# Shaping a minibinder for a Pseudoalteromonas DNA binding protein

The target is a DNA binding protein from Pseudoalteromonas, or possibly one domain of it. All structures and binding outcomes here come from computation; none has been measured.

Target sequence: MNTYVNKICETLKFERKRLGFSQEHFANLCGVTRGSQANYESGSRTPDADYLTAAIKAGCDLEFLFNGTRSKQLDEAALEDCIEILEDALVLAGRKLTAKQKARVICVLYDEYTDDGVELTAQSVVRHLRLVG

Starting design: SRRRRRRRRRIRRRYKRIFRTLYRFFQKFMREFREELEERERSGSGSGREAEEELRRMTEWFRQLFASLERSMLRELQ

The two are predicted to dock like this:
Amino acid sequence: MNTYVNKICETLKFERKRLGFSQEHFANLCGVTRGSQANYESGSRTPDADYLTAAIKAGCDLEFLFNGTRSKQLDEAALEDCIEILEDALVLAGRKLTAKQKARVICVLYDEYTDDGVELTAQSVVRHLRLVG
Amino acid sequence: SRRRRRRRRRIRRRYKRIFRTLYRFFQKFMREFREELEERERSGSGSGREAEEELRRMTEWFRQLFASLERSMLRELQ
């Protein structure tokens, strides 16, 4: 199964065009020949690590190259959930946190809630509050 | 020096996001590969040798990309 490498030729072409580069200009940015760029875009040559690094630096979206979907933006609904859950947990635990402490906890909860699919409840967050000290 | 500190923080944050994304794709690859192996074993099709070679090739590809991005980050932090 070669899901990411085999699909990159299509998303690479799309990203180059989105960024407004000709094949020649994009090839120069990535340190390869125009012929190599055409081969990457046709799928006849598999991109290596240094080429992909250069493409990312040139503005290609890594998420899009691999999946055909854009990088995640801030999930406002999830952030609202995390804030509400934290406030409920603080009431439940009888604790107060400074603004800086709240911000740190919210960042951790948001990452867990959005990236890992972790179910967050006020009770589970109370356990996290004990670890903060 | 404040301007240099802000630039380095911005670079580190950008690459942290890139590394997190790449690690997530590696984890996704490992899950999907394991599921594919289980499917091949259940149906009796496929070769253990071919599966081992595919895993080795893809793991090395991910490792090389992580290493390449790390070098790029270090170069920008100079």

The binder sits on the target with two helices. From helix 1, L22 and F25 lie against target F66, and R24 pairs with target E63. From helix 2, W61 packs against target V5, I8, L52 and F66, while S68 and R71 make polar contacts with target D50.

Every substitution is in the binder. Each design is built on and compared with the template, the best design so far, and only improvements are carried forward.

## Around target Y4 and F66

Design 1 makes F25Y and F29S. F25 packs against target Y4, E63, F66 and N67; F29 only grazes target Y4. Does binding go down?

Prediction: Yes, sharply. Y25 hydrogen-bonds to the target Y4 backbone but leaves target E63, and S29 adds nothing. The ring may be less well seated, though neither substitution is tested alone.

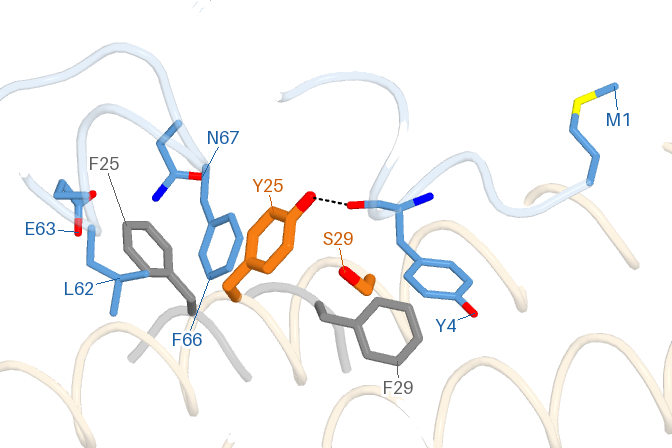
F25Y and F29S near target Y4, E63 and F66, with old side chains gray, new ones orange and target residues blue. Here and below, any dashes link polar atoms that lie close in one sampled model; some don't hold up in repeat predictions, and the text doesn't count them.

Design 2 makes F33Y and S72A. F33 has no lasting contact, and S72 brushes target T53 and K57. Gain, loss or wash?

Prediction: A wash. Both replacements stay just as peripheral, which probably explains it.

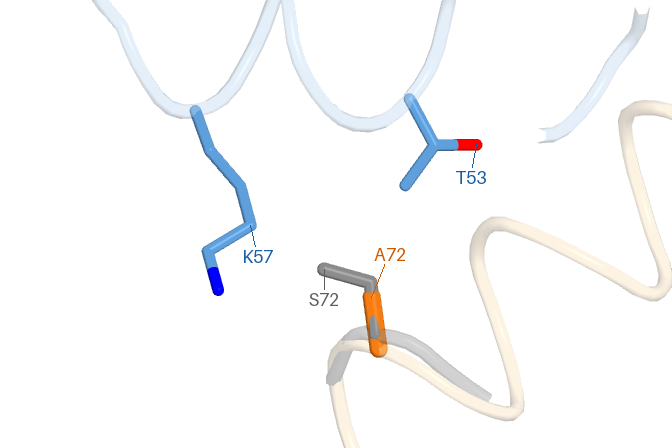
S72A beside target T53 and K57.

Design 3 makes L22M and F25H, replacing two residues that lie against target F66. Improvement or liability?

Prediction: Neither. M22 shifts to target L62, while H25 hydrogen-bonds to target Y4, E63 and N67 and still meets F66. Polar contacts may offset lost hydrophobic surface.

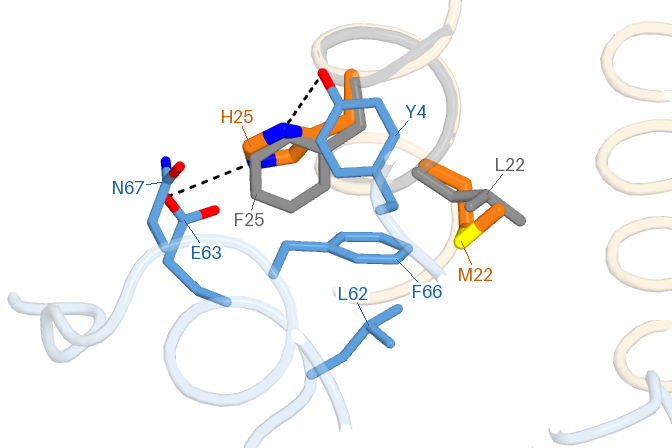
F25H and L22M among target Y4, L62, E63, F66 and N67.

## The central patch and its rim

Design 4 makes R24K and L65F. R24 forms a salt bridge with target E63; L65 rests on target A49 and L52. Would binding suffer?

Prediction: No, it improves, and this becomes the template. K24 keeps the salt bridge, while F65 reaches target L52, I56, L62 and F66. The larger ring plausibly fills this hydrophobic patch better.

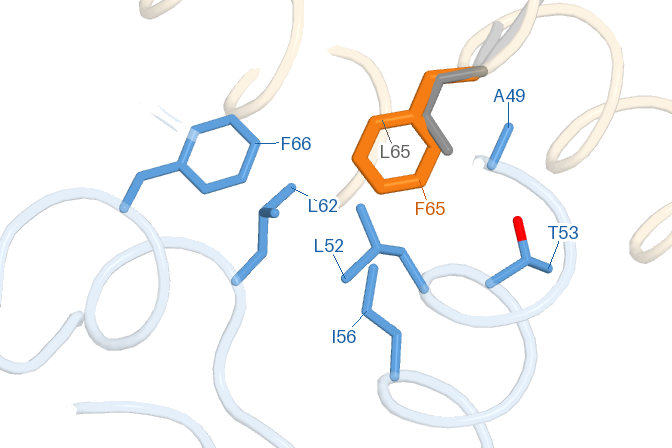
L65F among target L52, I56, L62 and F66.

Design 5 makes F25Y, F26Y and R75E. F25 packs against target Y4, E63, F66 and N67 and hydrogen-bonds to the Y4 backbone; the other two make no lasting contact. What affinity change is expected?

Prediction: An increase, so all three enter the template. Y25 keeps the packing and hydrogen-bonds to target E63, while Y26 and E75 stay off the target. F25Y also appeared in design 1, so its value may depend on the accompanying substitutions.

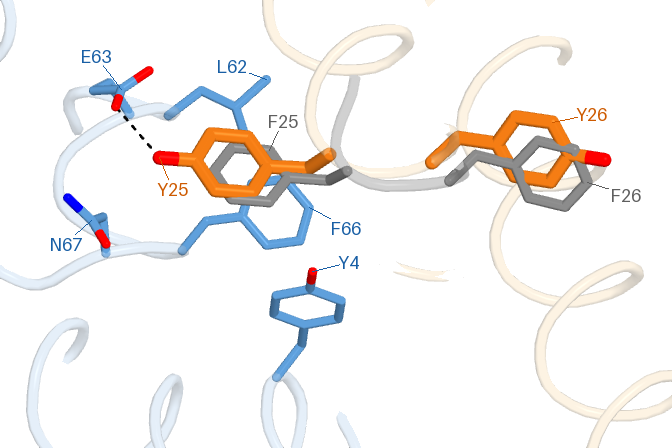
F25Y and F26Y near target Y4, E63, F66 and N67.

Design 6 makes F33W and S68N. F33 grazes target M1; S68 sits against target A49 and hydrogen-bonds to target D50 and T53. Does binding drop?

Prediction: Yes, a lot. N68 keeps the bond to target D50 but loses the bond to T53 and the packing on A49. The site may be too snug for asparagine, although W33, clear of the target, could contribute.

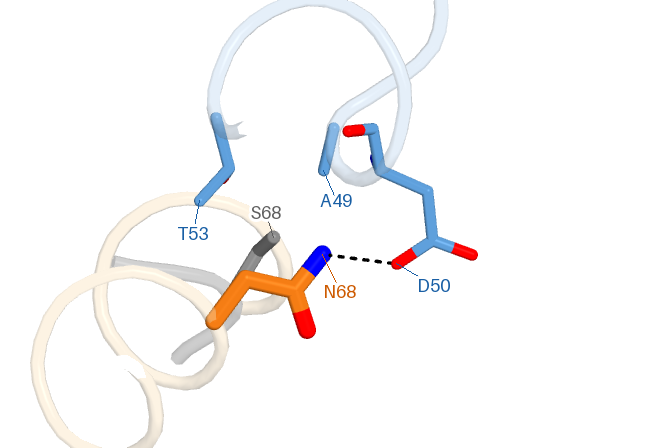
S68N beside target A49, D50 and T53.

Design 7 makes F33M and S72D. F33 barely reaches target M1, as S72 does target T53 and K57. Gain, loss or wash?

Prediction: A loss. M33 makes no lasting contact, while D72 meets target T53 and forms a salt bridge with K57. The cost of stripping water from those charges may outweigh the pairing.

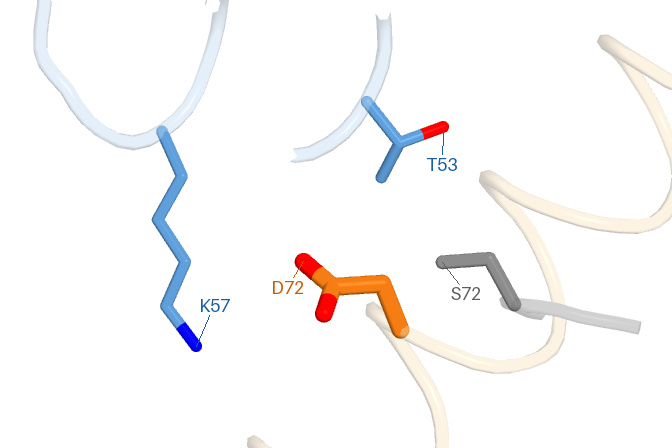
S72D beside target T53 and K57.

## Along helix 1

Design 8 makes L22I, F29M and E36F. L22 contacts target F66, F29 covers target M1 and Y4, and E36 touches target M1. Do they help or hurt?

Prediction: They hurt badly. I22 moves to target L62, M29 keeps only target Y4, and F36 loses contact. Binder Y25 also lets go of target E63, so the damage may be spread out.

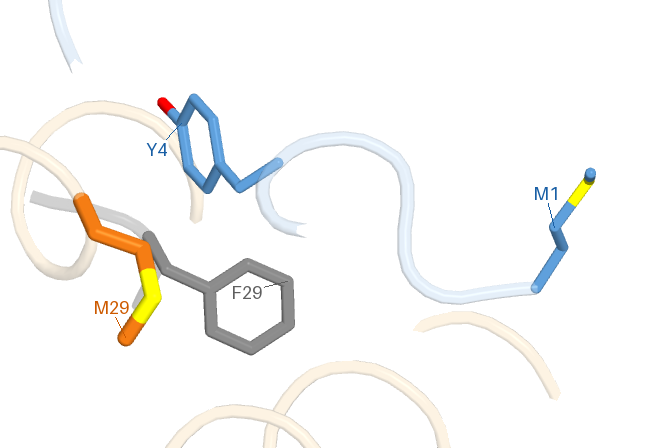
F29M near target M1 and Y4.

Design 9 makes R13L, L22S and F29L. The old residues touch target A77, F66, and M1 with Y4, respectively. Would binding suffer?

Prediction: No, it holds steady. L13 keeps target A77 and L29 keeps target Y4, but S22 hardly reaches the target. New salt bridges from binder R3, R6 and R9 may compensate for that and for lost bonds to target E63.

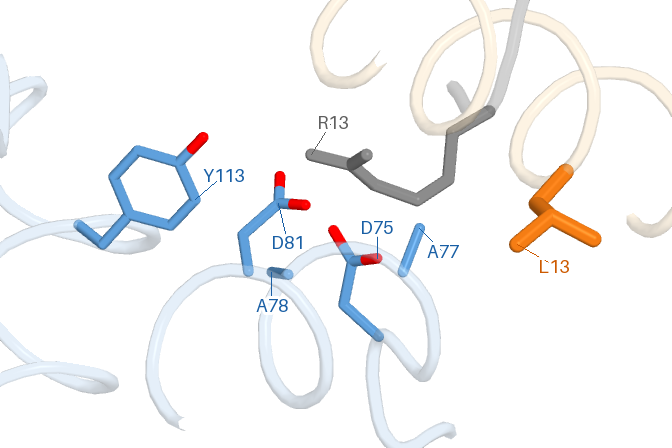
R13L near target D75, A77 and D81.

Design 10 makes R17S, L22I and R71M. R17 has no lasting contact, L22 meets target F66, and R71 pairs with target D50. How should affinity change?

Prediction: A large decrease. S17 stays free, I22 shifts to target L62, and uncharged M71 loses the salt bridge. That loss may matter, as may isoleucine's branching near the backbone: both designs with I22 fare poorly.

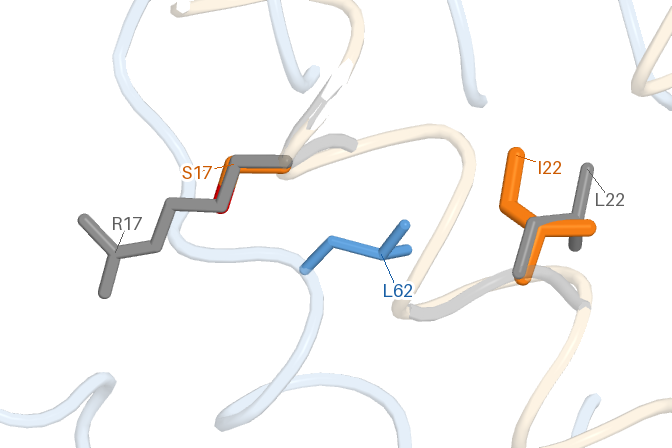
L22I and R17S, with target L62.

Design 11 makes R6A, L22M and K24N. R6 skims target L120, L22 lies on target F66, and K24 pairs with target E63. Does binding go down?

Prediction: Yes, steeply, and the binder shifts position. M22 touches target L62 and F66, while A6 and N24 make no lasting contact. Losing the charge opposite target E63 may contribute, but design 9 tolerated losing that salt bridge.

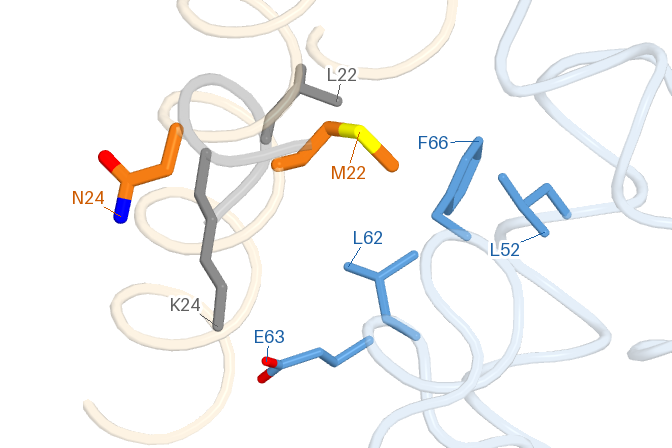
L22M and K24N near target L62, E63 and F66.

Design 12 makes R13F, I18L and E54Y. R13 touches target A77, I18 touches target I56, and E54 packs against target M1 and hydrogen-bonds to its backbone. Gain, loss or wash?

Prediction: A wash. F13 adds target D75, L18 adds target L62, and Y54 trades target M1 for N2. Extra packing may balance the lost hydrogen bond.

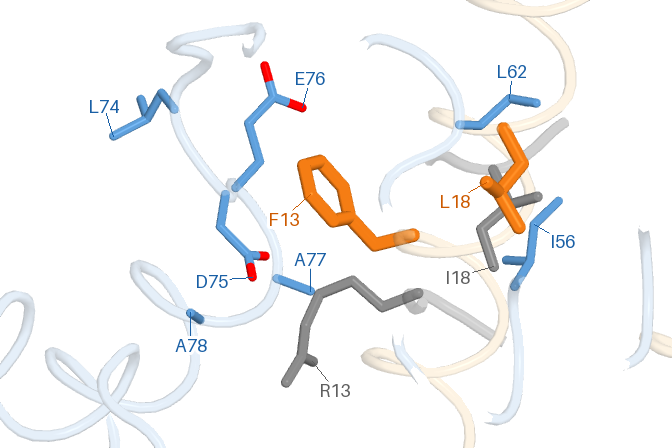
R13F and I18L near target I56, L62, D75 and A77.

## The edges and the target's N-terminus

Design 13 makes R10Y and L69A. R10 lies against target Y113, and L69 against target T53. Improvement or liability?

Prediction: A liability. Y10 keeps its partner, but A69 scarcely reaches target T53. The shortened side chain is the likelier cause.

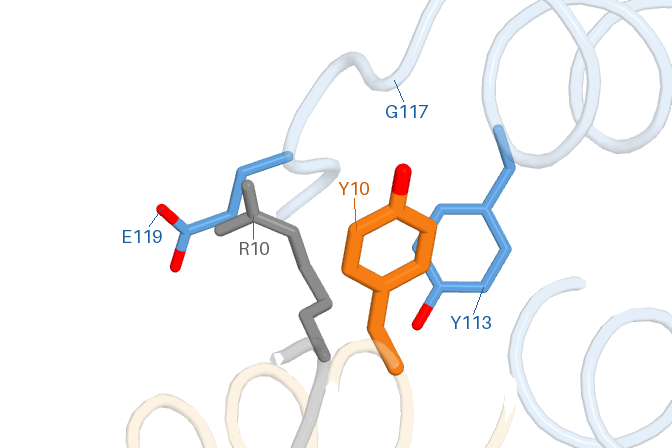
R10Y near target Y113, G117 and E119.

Design 14 makes F29R and M58R. F29 covers target M1 and Y4; M58 brushes target M1, N2 and Y4. Would binding suffer?

Prediction: Yes. R58 packs against target Y4, but R29 loses contact, and the bonds from binder K24 and Y25 to target E63 disappear. Two long, charged side chains may fit this corner poorly.

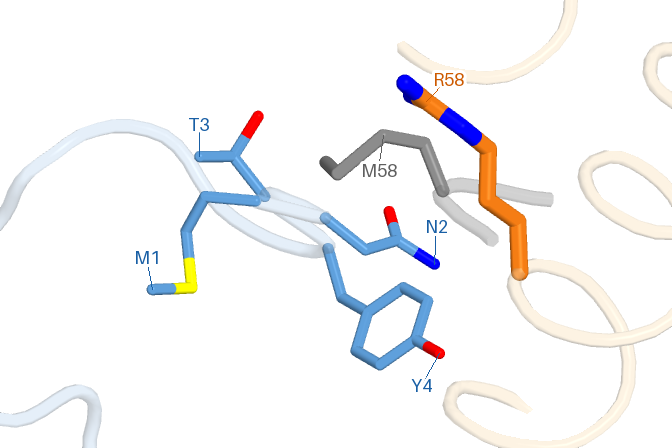
M58R beside target M1, N2, T3 and Y4.

Design 15 makes K28L and F29S. K28 grazes target Y4 and N67, while F29 packs against target M1 and Y4. What affinity change is expected?

Prediction: An increase, giving a new template. L28 packs against target Y4, S29 hydrogen-bonds to target N2, and binder E32 gains hydrogen bonds to target T3. Leucine may take over covering the target's ring, support that S29 lacked in design 1.

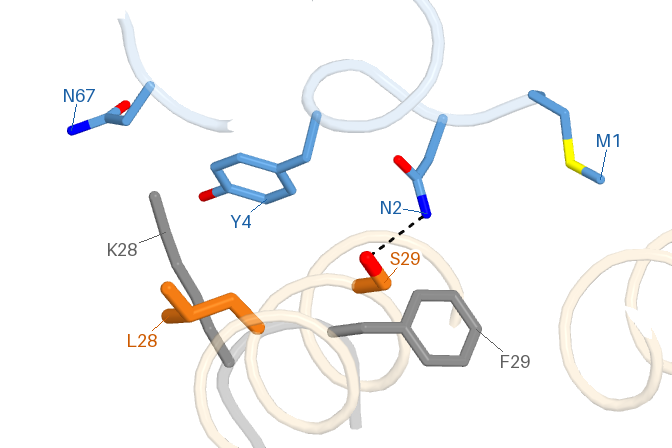
F29S and K28L near target M1, N2, Y4 and N67.

Design 16 makes S29F and Q64K. S29 hydrogen-bonds to target N2, and Q64 skims target A49. Does binding drop?

Prediction: Yes. F29 merely packs against target N2, and binder E32 moves from target T3 to Y4. K64 stays marginal, so the disrupted hydrogen bonds are the likelier cause.

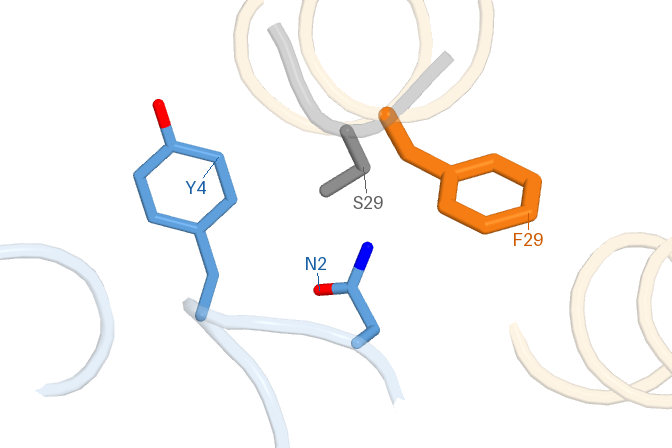
S29F beside target N2 and Y4.

Design 17 makes R10L and Q64N. R10 rests on target Y113; Q64 just reaches target A49. Gain, loss or wash?

Prediction: A wash. L10 loses contact, N64 stays marginal, and binder R6 and R9 lose their salt bridges to target D88 and E84. These outlying contacts seem to count for little.

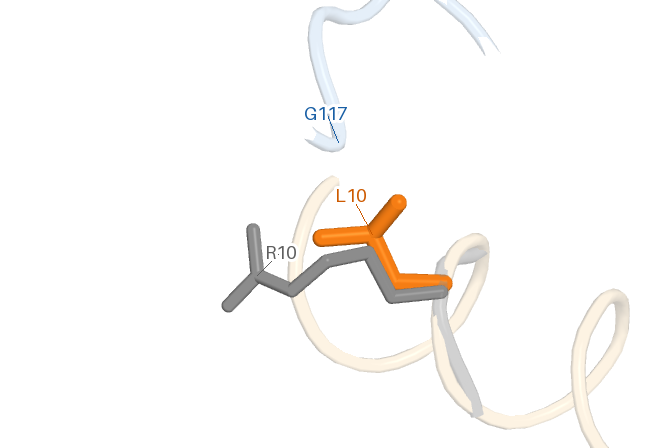
R10L, with target G117.

## What the predictions favor

The best overall is design 15, predicted to bind far better than the start, with a confidently modelled interface. It carries R24K, F25Y, F26Y, K28L, F29S, L65F and R75E.

Final design: SRRRRRRRRRIRRRYKRIFRTLYKYYQLSMREFREELEERERSGSGSGREAEEELRRMTEWFRQFFASLERSMLEELQ

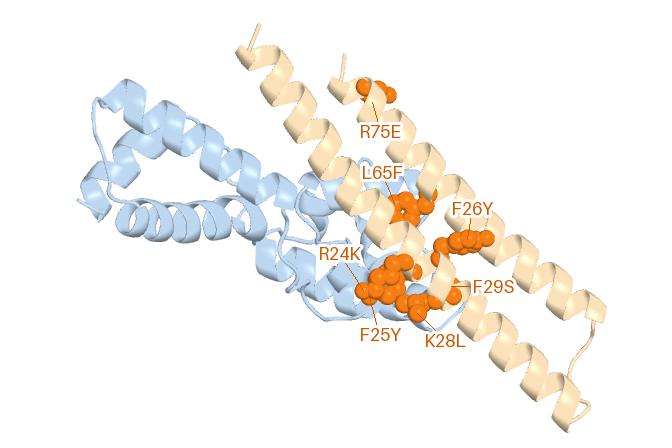
The final complex, with the target pale blue, the binder pale orange and side chains that differ from the start as orange spheres.

The predictions favor large aromatics in the center: binder W61, never varied, against target V5, I8, L52 and F66, and F65 against target L52, I56 and L62. On helix 1 they favor a positive residue at 24 and tyrosine at 25 facing target E63. Leucine at 28 covers target Y4, paired with a small, polar S29 by target N2 and with E32 by target T3. On helix 2's rim, they favor a small hydrogen-bonding S68, a full-sized L69 against target T53, and a positive R71 opposite target D50.

They disfavor designs with isoleucine at 22, asparagine at 24 or 68, alanine at 69, aspartate at 72, or arginines at 29 and 58. Because substitutions always came in groups, each single-position preference remains an inference.